The target is a bacterial NTP pyrophosphohydrolase MazG-like domain-containing protein, with this sequence: MDFQTIVTKAVGIRNKYSELEKKKYGKEWTKEQVMEGFVGDVGDLMKLVMSKSGIRNIDNVDEKLAHELSDCFWCVIVLAQKYGVNLEEAFMKSMEELEKRIAVETTA

The starting binder is an antibody Fv with heavy and light variable domains: VH: QVQLQQSGTELVMPGASVKMSCKASGYTFAHDYSHWVKQRPGQGLEWIGSIDMKDGEASHNEKFKGKATLTVDESSSTAYMQLSSLTSEDSAVYFCSRQRPFKDAMEYWGQGTSVTVSS VL: DIVLTQSPAILSVSPGERVSFSCRASQNVLDLLHWYQQRTNESPRLIIKYASRSESGIPSRFSGSGSGTDFTLSINSVESEDIADYYCQQAYELPETFGGGTKLELK

Backbone model:
């Protein structure tokens, strides 16, 4: 499965929810609201990470962690689409820049 | 953590109005929805309506149009509900709740405001 | 309006038993069906969202299943702290609606 297939599925699901939101509310979630939702999901992820480290006691932590990581990933893909960012290109460029920096520092 | 604090118990006369509040504290979302839910003694939960905390646009259960008026003060993260023309049927506990942006469930709940309409 | 029919109205069980709560929607609500627990004199508490996703902090003995019109909440080994009323709620369309509730009691 390539990354474009993942993006297409994630955006497709978002579009279906947008249709329901328009029917229900007459408007869809804005990109700012998606960002706020992502911040909330990161907070939920933090609780699960703290449980894995023994700070919180949460049952079924592994299953919940997988779901929450998936939700966070979906949010990032949706945000990239709403802001017109090619996420794969941006990610690969960023990783290439980091590889170059790491190589320089290890030869210093 | 988000915490919702509702205003105190109301004992009121028939025909009067009451206005209750629900203030969020902690990390506050600018674009969440505030919901109001009625529960009569010994009975289930009934959705009254919701209001967008950012722009103040409300949706009401048709049963409560004209009975309940929903408003917000965005700067204090406080939602309000006014009940008018009170009757004994309005005696209930009224809960507020918050739905995070980009989510559908009522995740955070206040402690409830008890309203008693004297007969 | 979408009607949610919960059955039974009352569940009486012994500690350690498995219980199931039924919620039937009058039309397809996809997975936009949520479950709430309400202990006596307390506010409702979200326990299962989107039919099957447990909230963080909810014990593993709670699970949810179903989609469309038929939904089930299960507790695989009832504990005394689980004594409460349980409500399903649909967020598919306005007005949002709750089921009539199921009261869980210990024998």

The site is mostly helical. Target W29, V34, G37 and W74 form a hydrophobic patch near the acidic E36, D41 and D44. Target K24, Y25 and K27 offer charged and aromatic partners, while K47, L48, I58, K64, H67 and D71 lie toward the light chain. Binder residues are always labelled heavy or light, and numbering is sequential along each chain. All structures and affinity changes described here are computational predictions, not experimental observations.

## Mutant 1: heavy position 29

Heavy F29I, in CDR-H1, is expected to reduce affinity. Phenylalanine rests against target E36 and G40, whereas isoleucine reaches only E36. Glycine leaves the helix backbone exposed, and a broad ring probably covers that surface better than a shorter, branched side chain. The starting design is retained.

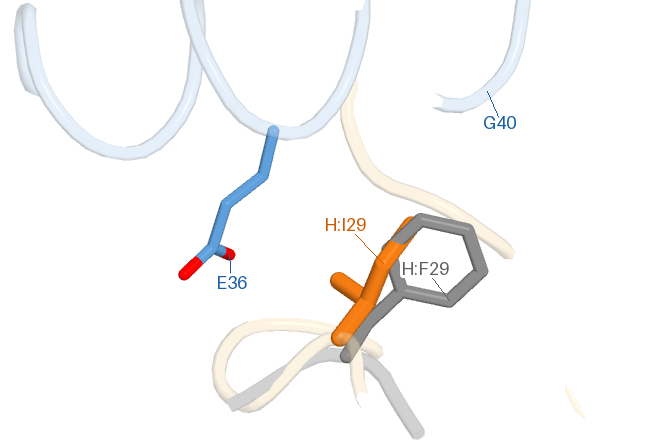
Heavy F29I beside target E36 and G40, with the old side chain gray, the new one orange and target residues blue. The close-ups each come from a single predicted structure, whose polar contacts are dashed; some don't hold up in repeat predictions, and the text doesn't count them.

## Mutant 2: CDR-H2, H3 and L2

With heavy D55Q, heavy F102M and light E55D, predicted affinity is about the same. Heavy Q55 replaces a salt bridge to target K27 with a hydrogen bond. Heavy M102 stays on target W29, V34 and W74, giving up R14 and C75 but reaching G37. Light positions 55 and 58 lose backbone hydrogen bonds to target K64. Gains and losses may cancel, and nothing is kept.

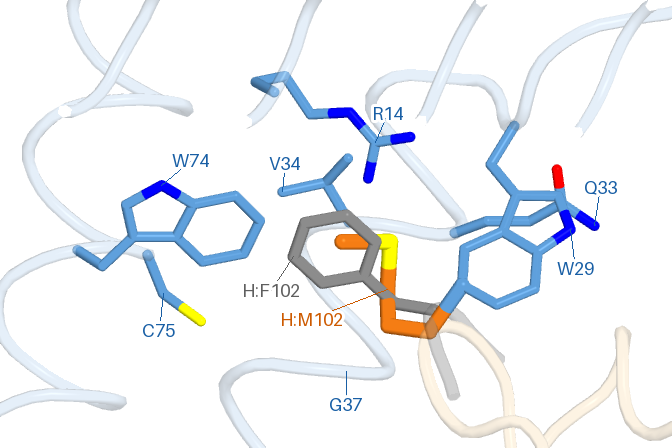
Heavy F102M among target R14, W29, V34, G37, W74 and C75.

## Mutant 3: CDR-H3 and the light loops

Heavy F102W with light L32M, S56T and E96I is expected to reduce affinity greatly. No reliable bound structure emerges, so new contacts cannot be assigned. Tryptophan may be too bulky for the hydrophobic patch, and isoleucine cannot reproduce the salt bridge from light E96 to target K24, but neither cause is isolated. The mutant is discarded.

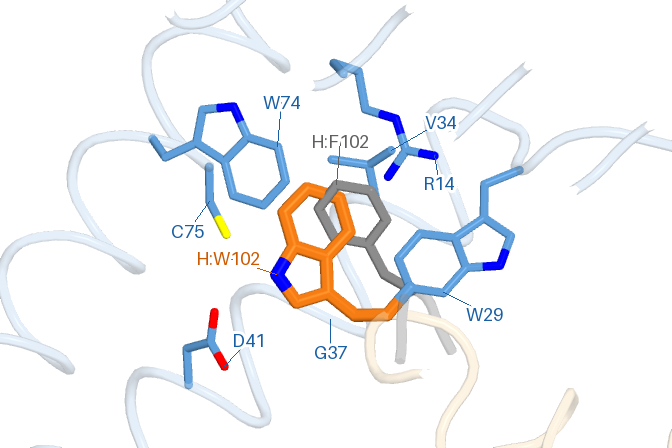
Heavy F102W with target R14, W29, V34, D41 and W74.

## Mutant 4: heavy position 52

Heavy D52I leaves predicted affinity essentially unchanged. Salt bridges from heavy positions 52 and 55 to target K27 disappear, as do backbone hydrogen bonds to target Q33 and K64, and isoleucine finds no lasting partner. These ion pairs may contribute little, perhaps because water solvates the charges almost as well. The starting design remains the best so far.

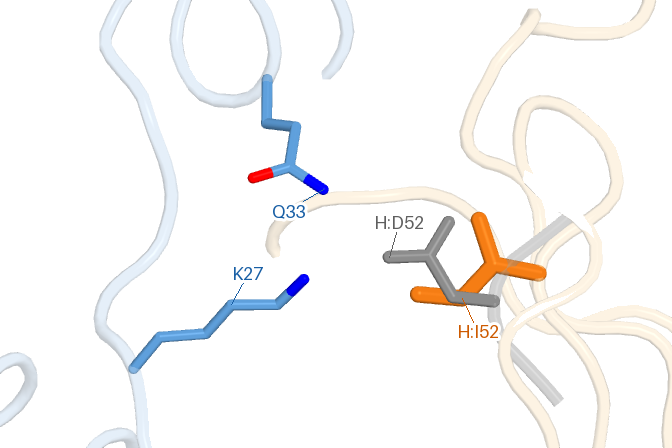
Heavy D52I near target K27 and Q33.

## Mutant 5: CDR-H3, L1 and L3

When heavy F102M joins light L30D and L94H, predicted affinity holds roughly steady. Methionine again occupies the hydrophobic patch. Light H94 preserves packing against target K24 and Y25 and adds a hydrogen bond to the K24 backbone, while light position 30 still only grazes target L20. Heavy D104 gains a salt bridge to target K24, but heavy H31 loses hydrogen bonds to target Q33 and E36, possibly offsetting the gains. The set is not adopted.

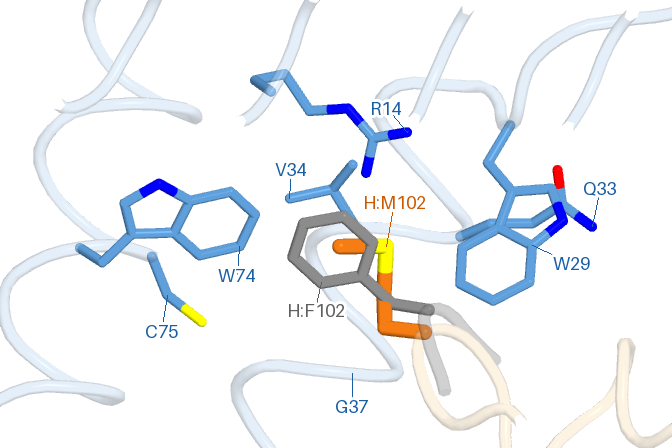
Heavy F102M against target W29, V34, G37 and W74.

## Mutant 6: CDR-H2, H3 and L3

The combination of heavy D52I, heavy F102M and light L94H is expected to enhance affinity. Heavy M102 lies against target W29, Q33, V34, G37 and W74, suggesting that its flexible chain follows the helix well. Light H94 keeps the packing on target K24 and Y25. Although heavy positions 52 and 55 lose their bridges to target K27, new hydrogen bonds link heavy Y33 to target W29, heavy Q99 to target Y25 and light S54 to target K64.

Each substitution has already appeared in a neutral mutant, so the benefit seems to depend on the combination. All three are carried forward.

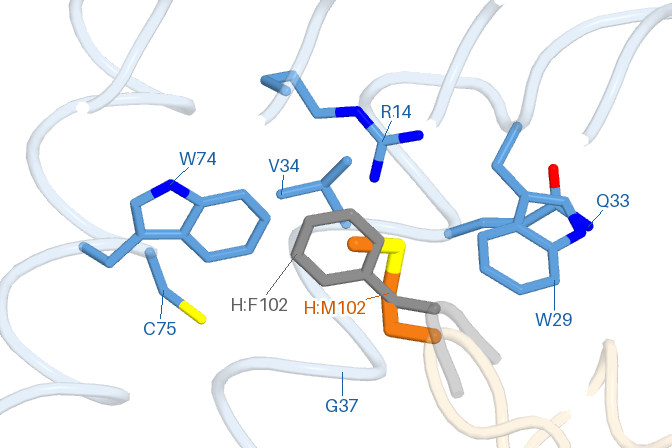
Heavy F102M with target W29, Q33, V34, G37 and W74.

## Mutant 7: three charged positions

Heavy R100Q, light R53K and light E96V are introduced together, and predicted affinity decreases sharply. The complex cannot be modelled with confidence. Glutamine and valine remove the charges that pair with target D44 and K24, respectively. Lysine stays positive but lacks the flat guanidinium group that may suit light R53 to target H67. Any of these could matter, and mutant 6 stands.

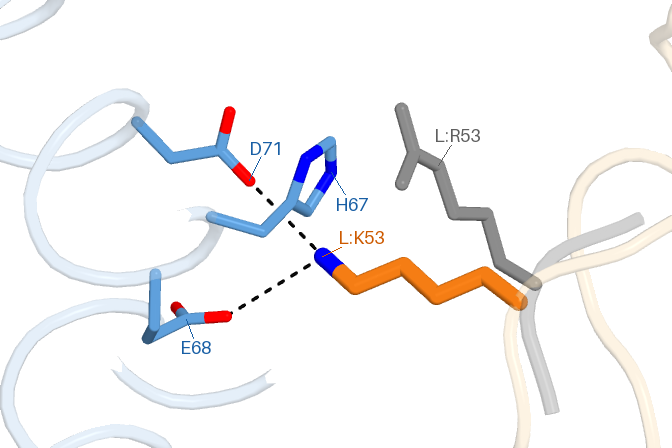
Light R53K beside target H67, E68 and D71.

## Mutant 8: heavy position 33

With heavy Y33I alone, predicted affinity increases. Tyrosine touches target Y25 and hydrogen-bonds to W29; isoleucine packs against both aromatic residues. Heavy I52 now also reaches target W29, and heavy D55 regains its bridge to target K27, although packing on target V39 and L20 by heavy Y27 and light L30 fades. The smaller hydrophobic side chain probably lets the heavy loops settle around the tryptophan. This becomes the best design so far.

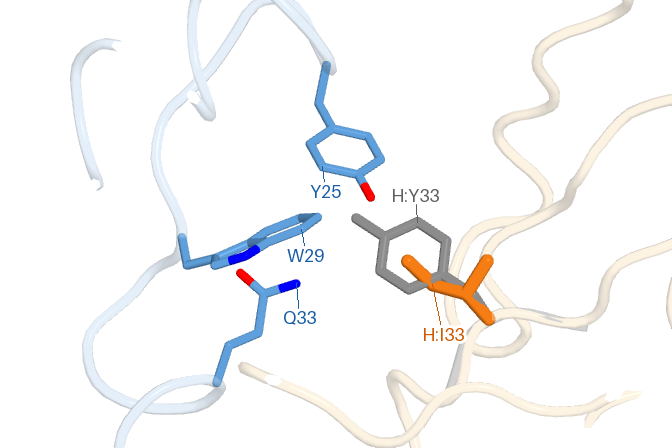
Heavy Y33I next to target Y25, W29 and Q33.

## Mutant 9: CDR-H3, L2 and L3

Heavy R100N with light E55K and E93A is expected to reduce affinity markedly. Arginine forms a salt bridge with target D44 and a hydrogen bond to the G40 backbone. The short, neutral asparagine loses both and bonds to the target E36 backbone instead. The two light positions have only marginal contacts to begin with, making the lost arginine the likeliest cause. Mutant 8 is retained.

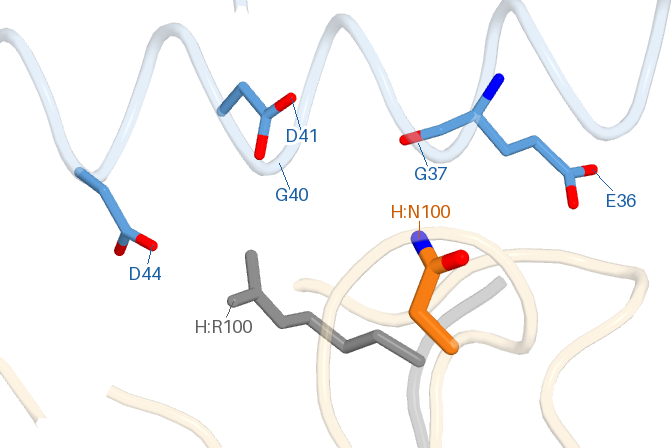
Heavy R100N along target E36, G37, G40, D41 and D44.

## Mutant 10: CDR-H2, H3, L1 and L2

Heavy D55T and D104T, together with light L30D and S56F, are expected to enhance affinity. Where light S56 merely brushes target K64, phenylalanine nestles against D44, K47, L48, I58 and K64. Leucine, isoleucine and the hydrocarbon stems of lysines make a suitable bed for a ring. The other new residues have no persistent target contact, and heavy T55 gives up the bridge to target K27. Light R53 gains a bridge to target D71. The ring is the most plausible contributor, though it is not tested alone. All four substitutions enter the best design so far.

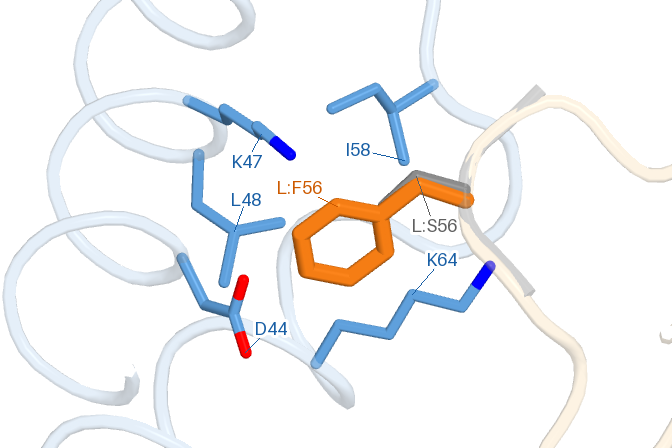
Light S56F among target D44, K47, L48, I58 and K64.

## Mutant 11: CDR-H1, H3 and L1

After heavy Y27M, the reversion heavy M102F and light D30M, predicted affinity decreases. Heavy F102 recovers target R14 and C75 but leaves Q33, light M30 reaches target L20, and heavy M27 has no stable partner. Elsewhere, heavy I52 loses target W29 and light F56 loses target I58. Local gains may come at the expense of the wider fit, though the contacts do not settle the cause. Mutant 10 stays.

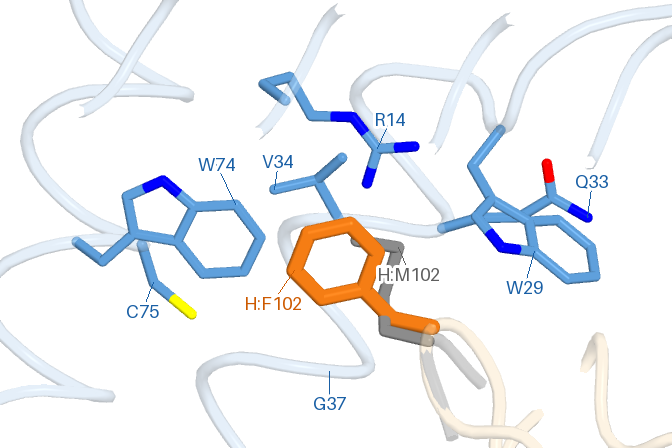
Heavy M102F with target R14, W29, Q33, W74 and C75.

## Mutant 12: heavy position 57

Heavy E57T makes no appreciable difference to predicted affinity. The remaining salt bridge to target K27 vanishes and nothing replaces it. As in mutant 4, pairing with this lysine appears dispensable. The substitution is not kept.

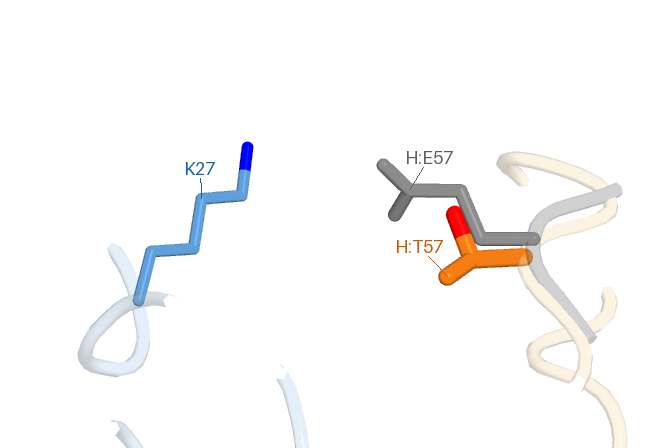
Heavy E57T near target K27.

## Mutant 13: the heavy loops and CDR-L3

Heavy I33F, E57S and P101E with light E93G bring a large decrease in predicted affinity. The model gives no dependable binding arrangement. Heavy P101 normally rests on target E36, so glutamate could both repel that residue and loosen the loop. Heavy F33 may also crowd target Y25 and W29. These explanations are tentative, and the mutant is set aside.

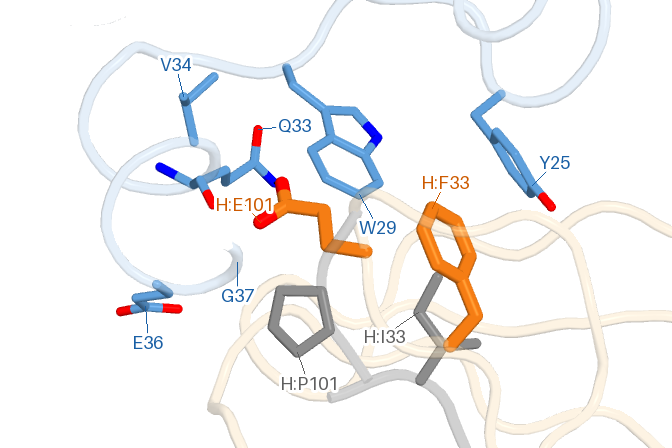
Heavy P101E and I33F with target Y25, W29, Q33 and E36.

## Mutant 14: the heavy loops

Heavy Y27F, I52S and K103Y are expected to reduce affinity substantially. Heavy F27 gains packing on target V39, but heavy S52 loses target W29. Heavy Y103 touches and hydrogen-bonds to target D41 where lysine forms a salt bridge. A neutral ring is probably a poor substitute for positive charge in this acidic region, although the lost packing may also count. None is carried forward.

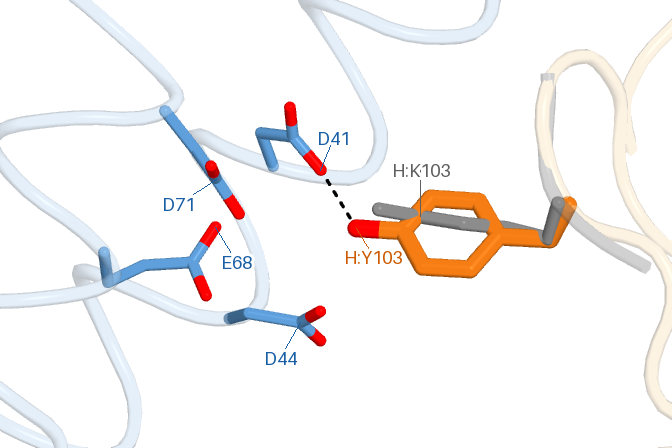
Heavy K103Y facing target D41, D44, E68 and D71.

## Mutant 15: the heavy loops and CDR-L2

With heavy F29I, S59V and R100Y plus light R53Y, predicted affinity decreases steeply. The tyrosines maintain some packing, but the arginine salt bridges to target D44 and D71 are gone, along with hydrogen bonds to G40 and H67. Heavy I29, already unfavorable alone, loses target V39 and G40, while heavy position 59 remains peripheral. A new bridge from light E93 to target K23 evidently does not compensate, and mutant 10 is retained.

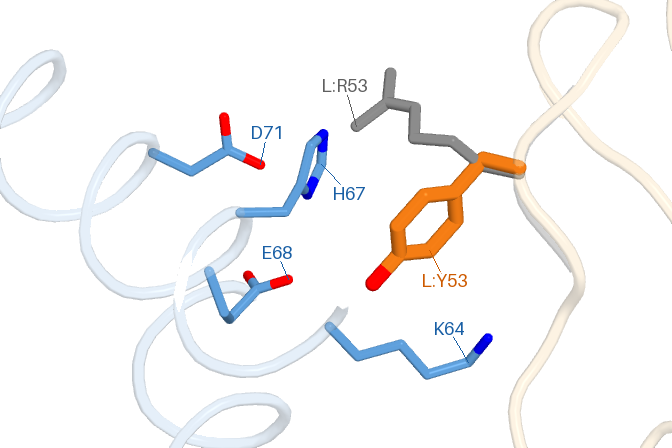
Light R53Y beside target K64, H67, E68 and D71.

## Mutant 16: CDR-H2, L2 and L3

Heavy E57Q with light R53G, F56V and E96R is expected to reduce affinity. Light G53 abandons target H67 and D71, light V56 seems too short for the surface the ring covers, and light R96 puts a positive charge near target K24. Heavy Q57 trades its bridge to target K27 for a hydrogen bond to the Y25 backbone. Each light substitution could contribute to the decline, and the set is rejected.

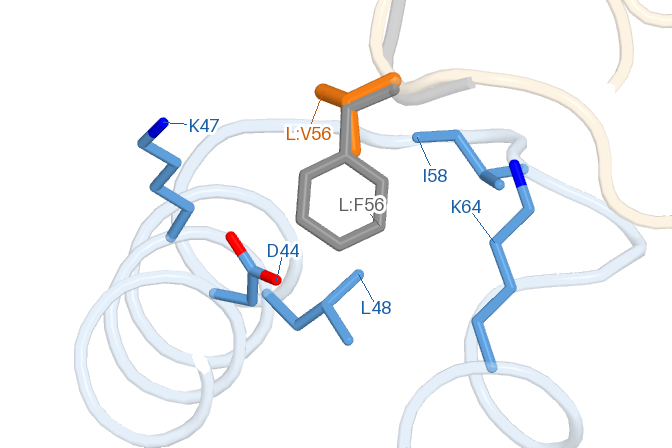
Light F56V with target D44, K47, L48, I58 and K64.

## The final design

Mutant 10 is the best overall, with this sequence: VH: QVQLQQSGTELVMPGASVKMSCKASGYTFAHDISHWVKQRPGQGLEWIGSIIMKTGEASHNEKFKGKATLTVDESSSTAYMQLSSLTSEDSAVYFCSRQRPMKTAMEYWGQGTSVTVSS VL: DIVLTQSPAILSVSPGERVSFSCRASQNVDDLLHWYQQRTNESPRLIIKYASRSEFGIPSRFSGSGSGTDFTLSINSVESEDIADYYCQQAYEHPETFGGGTKLELK

It carries heavy Y33I, D52I, D55T, F102M and D104T, and light L30D, S56F and L94H. Its predicted affinity is far above that of the starting design, and its interface is modelled with confidence.

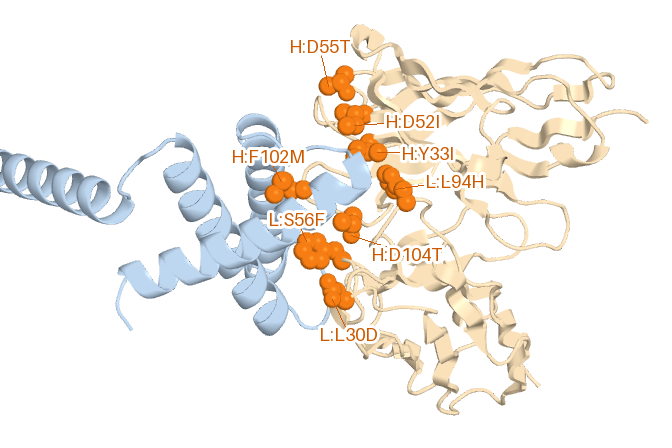
The final complex, with the target pale blue, the binder pale orange and side chains that differ from the start as orange spheres.

## What the target favors

The predictions favor hydrophobic side chains sized to their sites: phenylalanine at heavy 29 over target G40, isoleucines at heavy 33 and 52 around target W29, methionine at heavy 102 against target V34 and W74, and phenylalanine at light 56 by target L48 and I58. Histidine at light 94 suits target K24 and Y25. Of these preferences, only those at heavy 29 and 33 rest on single substitutions.

They also favor keeping heavy R100, heavy K103 and light R53 positive opposite target D44, D41 and D71, respectively, and light E96 negative beside target K24. Every mutant altering one of these fares worse, though always alongside other substitutions. Salt bridges to target K27, by contrast, appear optional. The changes to avoid are neutralizing or reversing those favored charges, shrinking the rings at heavy 29 or light 56 and, more tentatively, placing an acid at heavy 101 or tryptophan at heavy 102.